The target is a protein from Chryseobacterium that contains a secretion system C-terminal sorting domain. Its site is a face of beta strands and adjoining loops, where hydrophobic side chains lie among polar and charged ones.

Target sequence: MNTVNQTDILIYPNPVKSILNVKNVSKKAKYTIYSAAGQVISSGVILNNKIDVSRLINGLYVIDIDDVQGTAQRKFIKE

The starting design was a 66-residue minibinder: SRLKRRLARQVRRAARTVRRRIRRAVRVFAAAEDGSPRGIRAARRLRRLIRQYKGLMDLLREILSS

Backbone model:
Amino acid sequence: MNTVNQTDILIYPNPVKSILNVKNVSKKAKYTIYSAAGQVISSGVILNNKIDVSRLINGLYVIDIDDVQGTAQRKFIKE
Amino acid sequence: SRLKRRLARQVRRAARTVRRRIRRAVRVFAAAEDGSPRGIRAARRLRRLIRQYKGLMDLLREILSS
């Protein structure tokens, strides 16, 4: 797996039930969550290295994380 | 102004096109096996398209605030 996403940003846990933790981001980092079909589900600022995903229906999602040092795209499973 | 509104419409049109491409790129990335060459290429394309979209939205805001 090529993990050269310029920032070593990590999300966990995967699968996730309620809170997606985001490691190695600044306090200014932003996110956008897409459904597997590409629809924007939510976006915002990452507060306290956490994103509340409790309201998402179960399934596969793509998240874009945009930070001062670069961006990362990741997949996660909500359960 | 009429010119400002015309420019804004052009930028919105371009942004919608990029958004459709983002939707397709997300589908490809979501379907690709983690770490596969296809997945890596899809992630790279998605990153590029998202940057393009954000640039267009910044331009739109600049046009509308001037």

The binder met the site with two helices and the loop between them. From helix 1, Ile22, Arg23, Val26, Arg27 and Ala30 covered the target's Tyr34 and its loop from Ala36 to Gly38, while Val26 and Phe29 both reached target Val62. The binder's loop met target Lys75, and helix 2 ran past target Gln73, Tyr34, Asp64 and Asp66. All structures and outcomes here were computed, and none has been tested experimentally.

## Design 1: V26L

The predicted effect of V26L, in helix 1, was strongly negative. Val26 had sat among the target's Tyr34, Gly38 and Val62, whereas the leucine variant could not be placed reliably on the target. Leucine is also hydrophobic but reaches farther, so the space may have been too tight for it. The starting design remained the parent, the best so far and the basis for the next replacement.

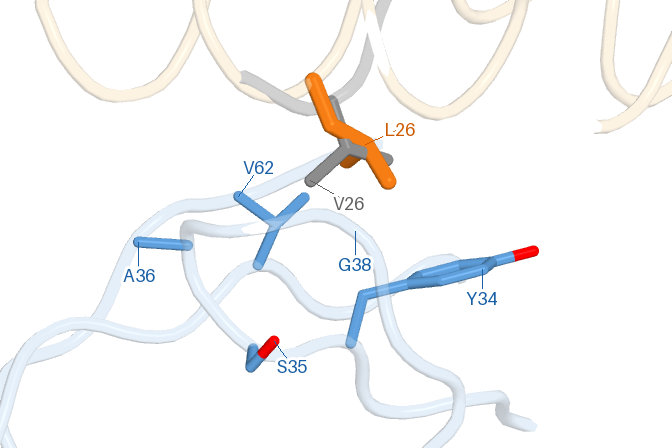
V26L beside target Tyr34, Gly38 and Val62, with the old side chain in gray, the new one in orange and target residues in blue. Dashes in these pictures mark polar contacts in a single prediction; the text follows the consensus of the predictions, so the two can differ.

## Design 2: R47K

R47K, in helix 2, had a neutral predicted effect and was not kept. Arg47 had only grazed the target's Gln6, Thr71 and Gln73, and Lys47 rested more fully against Gln73. Both side chains are long, flexible and positively charged, which may be why the exchange mattered little.

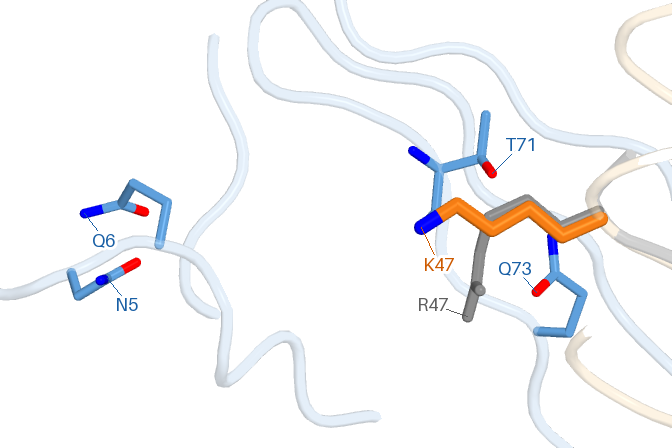
R47K with target Gln6, Thr71 and Gln73.

## Design 3: A43S+R47G+K54H

For A43S+R47G+K54H, all in helix 2, the predicted effect was positive, and this design became the parent. Ser43 brushed target Gln73 much as alanine had, and Gly47 retained only a faint contact with the same residue. His54 gave up the salt bridge from Lys54 to target Asp66, which it now scarcely reached. These thinner contacts did not explain the gain, and no single replacement could be credited.

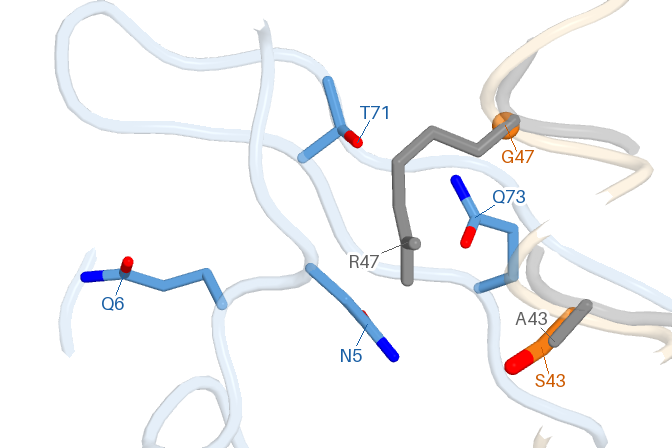
R47G and A43S near target Asn5, Gln6, Thr71 and Gln73.

## Design 4: A32Y+D34Q+R51N

A32Y+D34Q+R51N had a strongly negative predicted effect, so the parent stood. In the binder's loop, Tyr32 preserved the backbone hydrogen bond to target Lys75. Gln34 exchanged the salt bridge with that lysine for packing and a hydrogen bond to its backbone, and Asn51, in helix 2, just reached target Thr71. Elsewhere, binder Phe29 lost its backbone hydrogen bond to Lys75, and binder Ile50 came away from target Tyr34. The binder may have shifted as a whole, though the cause was not isolated.

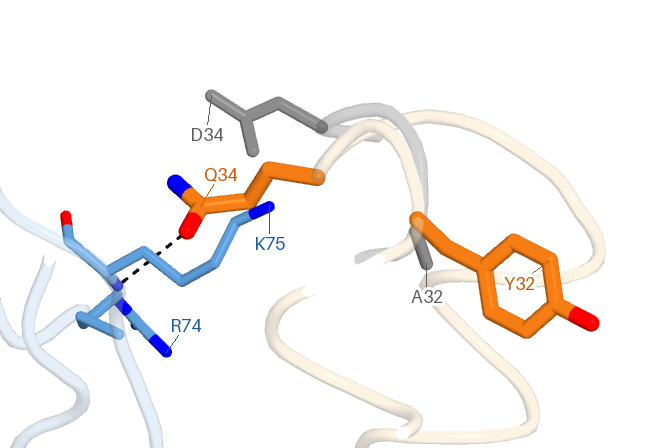
D34Q and A32Y beside target Arg74 and Lys75.

## Design 5: R27Y

With R27Y, in helix 1, the predicted effect was negative, and the replacement was dropped. The parent's Arg27 lay against target Ala37 and hydrogen-bonded to its backbone, while Tyr27 merely skimmed target Ala36. A flexible arginine probably reached the exposed backbone of this loop more easily than a rigid ring could.

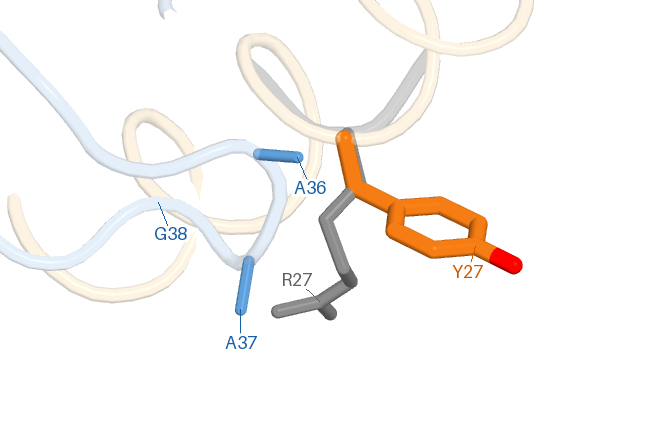
R27Y next to target Ala36, Ala37 and Gly38.

## Design 6: A30R

The helix 1 replacement A30R was negative in its predicted effect and was not carried forward. Ala30 had touched only target Ala36. Arg30 kept that contact, hydrogen-bonded to the Ala36 backbone, reached target Leu60 and made a backbone hydrogen bond to target Lys75. Binder Ser43 also gained a hydrogen bond to target Gln73. The added contacts did not account for the decline; one possibility is the cost of confining a long, charged side chain beside a nonpolar patch.

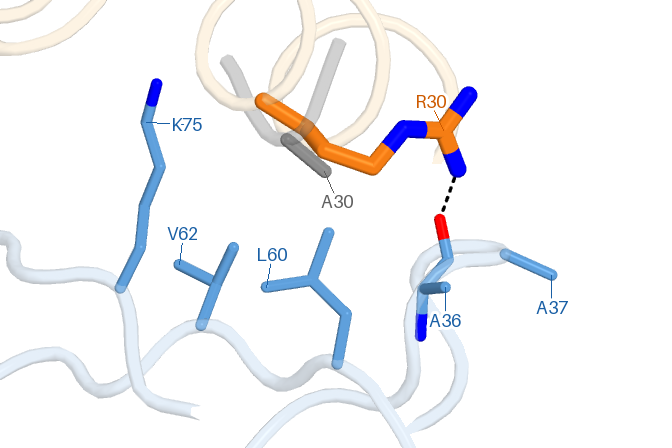
A30R among target Ala36, Leu60 and Lys75.

## Design 7: A30V

A30V produced a positive predicted effect and gave the new parent. Like arginine, Val30 lay against the target's Ala36 and Leu60 and made the backbone hydrogen bond to Lys75, but it did so with a compact, uncharged side chain. This suggested that the patch suited a little more hydrophobic bulk than alanine supplied. In helix 2, binder Arg51 also formed salt bridges with target Asp64 and Asp66, which may have contributed.

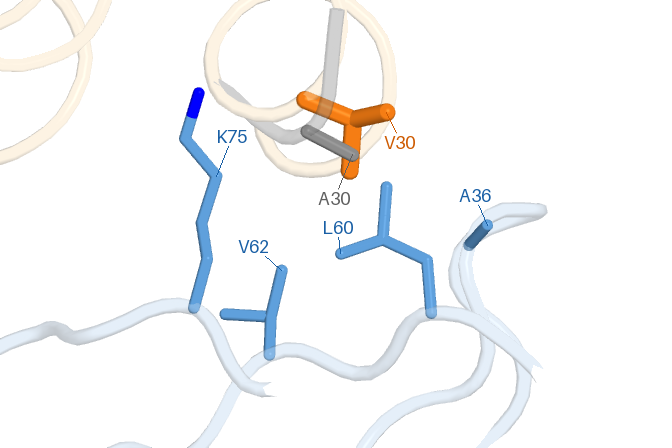
A30V with target Ala36, Leu60, Val62 and Lys75.

## Design 8: R23Q+V26F+L46G

The predicted effect of R23Q+V26F+L46G was strongly negative, and the parent was retained. Gln23 stayed against target Gly38, as arginine had. Phe26 still met the target's Tyr34 and Val62 but left Gly38 for Gln73, and Gly46 lost the leucine's contact with Gln73. Binder Val30 also lost its backbone hydrogen bond to target Lys75. Crowding at position 26 would agree with V26L, but removing a side chain from helix 2 could also have been responsible.

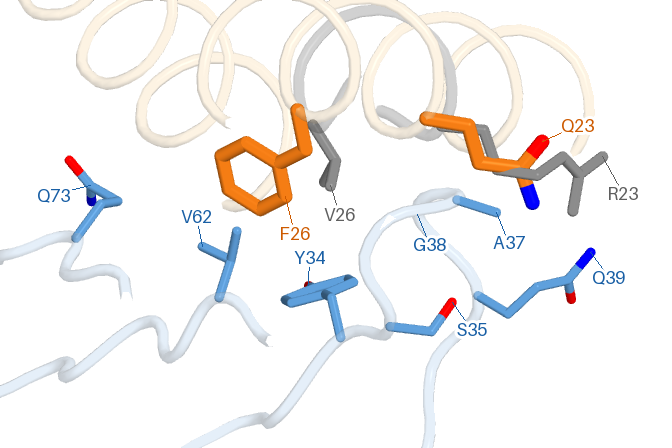
V26F and R23Q near target Tyr34, Gly38, Val62 and Gln73.

## Design 9: V26A

V26A had a negative predicted effect and was set aside. Where valine had fitted against the target's Tyr34, Gly38 and Val62, alanine made only glancing contact with Ala36 and Gly38. Taken with the larger replacements, this pointed to a space of about valine's size, which tolerated underfilling better than overfilling.

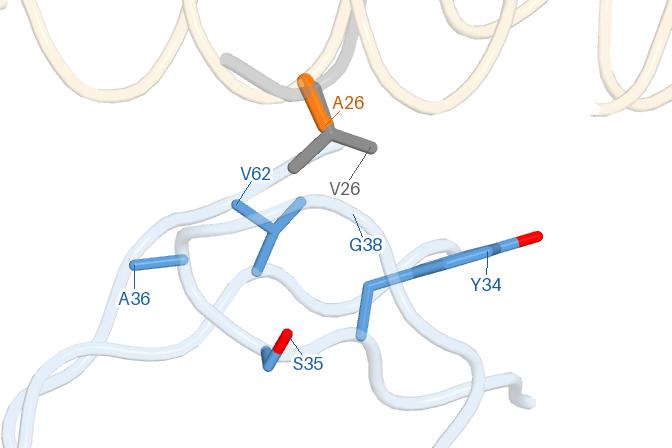
V26A beside target Tyr34, Ala36, Gly38 and Val62.

## Design 10: F29I

For F29I, in helix 1, the predicted effect was strongly negative, so phenylalanine stayed. Phe29 had spanned the target's Val62, Gln73, Arg74 and Lys75. Ile29 held the backbone hydrogen bond to Lys75 but packed only against Val62, and binder Arg51 lost its salt bridges to target Asp64 and Asp66. Isoleucine branches right next to the backbone, a shape that may have kept it from extending across the strands.

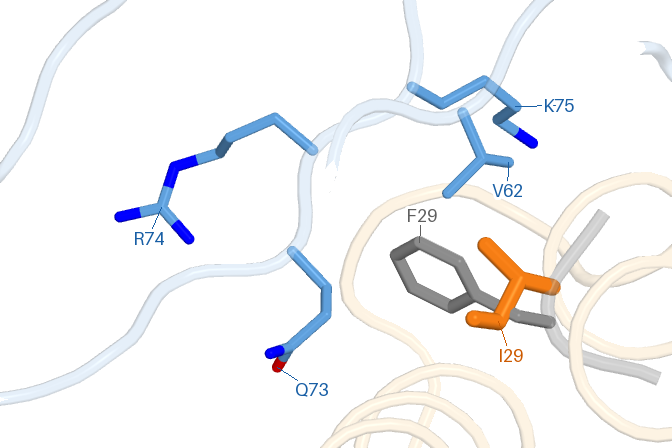
F29I with target Val62, Gln73, Arg74 and Lys75.

## Design 11: S43E

S43E, in helix 2, brought a strongly negative predicted effect and was discarded. Ser43 had lightly touched target Asn5 and Gln73, whereas Glu43 formed a salt bridge with target Arg74. Binder Arg19 and Ile50 gained contacts with target Val40 and Gln73, respectively. However, binder Phe29 came off Arg74, and binder Arg51 lost its salt bridge to target Asp64 and its packing against Asp66. The new charge pair may have formed at the expense of a better arrangement.

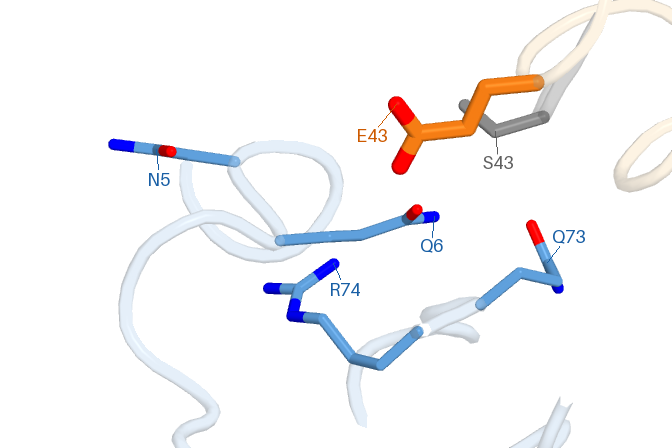
S43E near target Asn5, Gln73 and Arg74.

## Design 12: F29W

The predicted effect of F29W was strongly negative, leaving the parent unchanged. Trp29 met the same target residues as phenylalanine and kept the backbone hydrogen bond to Lys75. The losses lay elsewhere: binder Val30 no longer hydrogen-bonded to Lys75, and binder Arg51 lost its salt bridge to target Asp64 and its packing against Asp66. The larger ring perhaps fitted only by displacing other parts of the binder.

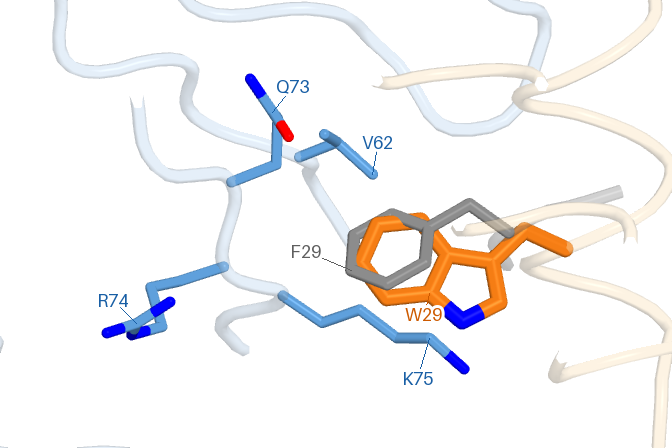
F29W beside target Val62, Gln73, Arg74 and Lys75.

## Design 13: I50T

With I50T, in helix 2, the predicted effect was positive, and this design became the parent. Ile50 had rested against target Tyr34 and Asp64. Thr50 stayed against Asp64, reached target Thr32 and hydrogen-bonded to Tyr34, so its small, hydroxyl-bearing side chain plausibly suited these polar neighbours better.

Other contacts shifted too. Binder Ser43 settled against target Gln73, binder Leu46 reached Tyr34, and binder Val26 traded target Val62 for Ala36. Binder Arg27 let go of target Ala37, suggesting that this contact was dispensable in the new arrangement.

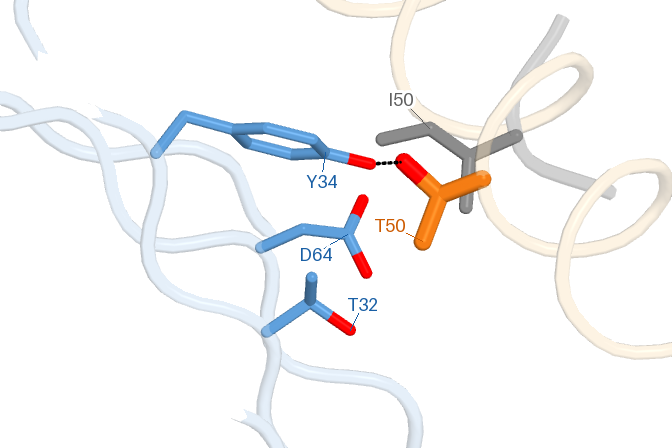
I50T among target Thr32, Tyr34 and Asp64.

## Design 14: F29L

F29L was neutral in its predicted effect, and the parent kept Phe29. Leu29 retained packing against target Val62 and Lys75, along with the backbone hydrogen bond, but lost Gln73 and Arg74. Binder Val30 also lost its hydrogen bond to Lys75. An aromatic ring therefore seemed unnecessary, at least in this parent. Leucine may have supplied enough hydrophobic surface without the early branch of isoleucine or the bulk of tryptophan.

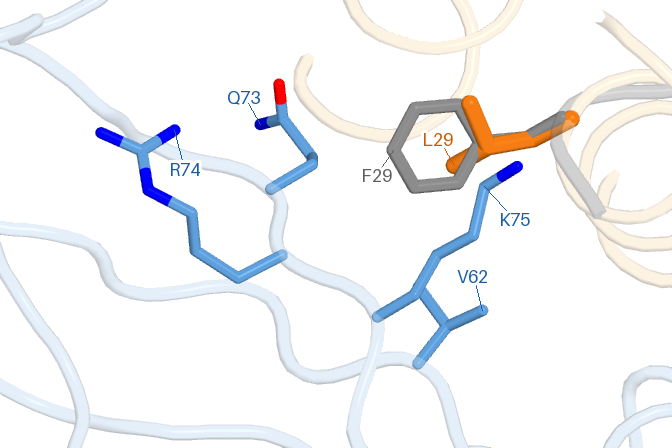
F29L with target Val62, Gln73, Arg74 and Lys75.

## Design 15: D34E

The loop replacement D34E had a neutral predicted effect and was not adopted. Asp34 had formed a salt bridge with target Lys75, while the longer Glu34 hardly reached it despite carrying the same charge. That bridge apparently contributed little, as is common for charge pairs exposed to water.

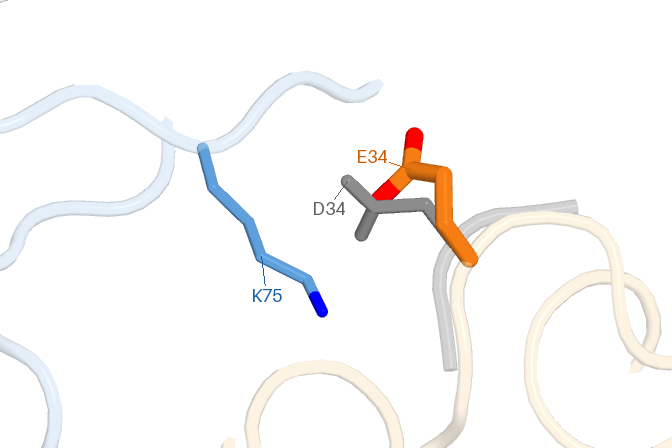
D34E next to target Lys75.

## Design 16: F29N+V30I+G47H

Together, F29N+V30I+G47H had a negative predicted effect, and none was kept. Asn29 held the backbone hydrogen bond to target Lys75 but lost all of the phenylalanine's packing. Ile30 added target Ala36 and Val62 to the Leu60 contact that valine made in this parent. His47 lay against target Asp66 and Thr71, while binder Arg51 came off Asp66. The new packing may have partly offset the loss at position 29, but the contributions could not be separated.

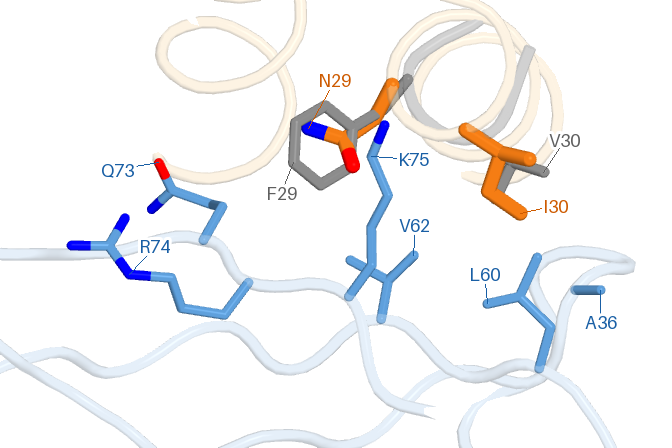
V30I and F29N near target Ala36, Leu60, Val62 and Lys75.

## Design 17: L46R

For L46R, in helix 2, the predicted effect was strongly negative, and the parent stood. Leu46 had lain against the target's Tyr34 and Gln73; with arginine, no dependable bound arrangement emerged. A long, charged side chain was probably hard to accommodate where leucine had covered part of the tyrosine.

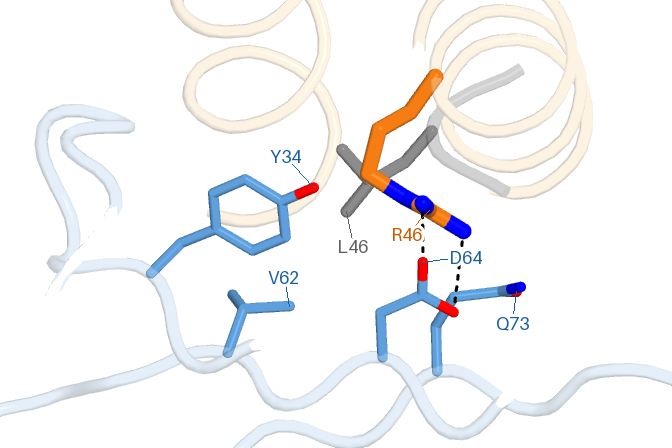
L46R with target Tyr34, Val62, Asp64 and Gln73.

## The best design and what the target favors

Design 13 was the best overall. It carried A30V+A43S+R47G+I50T+K54H, whose combined predicted effect relative to the start was strongly positive, and its interface was modelled with confidence.

Final sequence: SRLKRRLARQVRRAARTVRRRIRRAVRVFVAAEDGSPRGIRASRRLGRLTRQYHGLMDLLREILSS

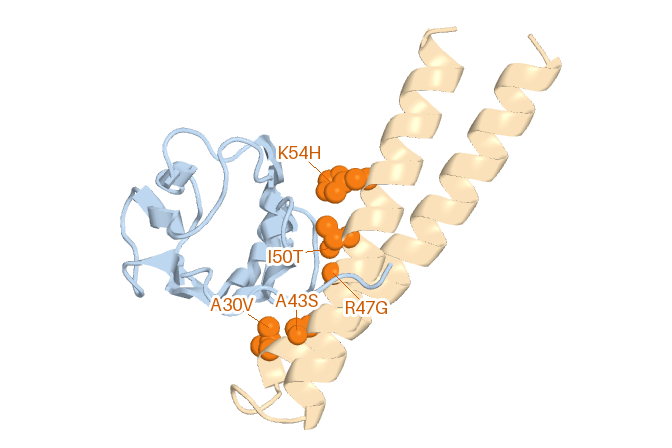
The whole final complex, with the target in pale blue, the binder in pale orange and side chains that differ from the start as orange spheres.

The predictions favored closely sized hydrophobic side chains on binder helix 1. Position 26 did best with valine against target Tyr34 and the adjoining loop. Position 29 accepted phenylalanine or leucine over target Val62 and Lys75, and position 30 preferred valine to alanine or arginine beside target Leu60. Backbone hydrogen bonds from binder positions 29, 30 and 32 tied this region to Lys75, whereas the salt bridge from binder Asp34 appeared optional.

On helix 2, the predictions favored leucine at position 46, against target Tyr34 and Gln73, and a small, polar threonine at position 50, hydrogen-bonded to Tyr34. Binder Ser43, Gly47 and His54 were supported only as a group.

The replacements to avoid, by these predictions, were leucine or alanine at binder position 26, tyrosine at 27, isoleucine or tryptophan at 29, arginine at 30 or 46, and glutamate at 43. An added hydrogen bond or salt bridge did not reliably improve predicted binding, which seemed to depend more on how well each side chain's size and polarity fitted its surroundings.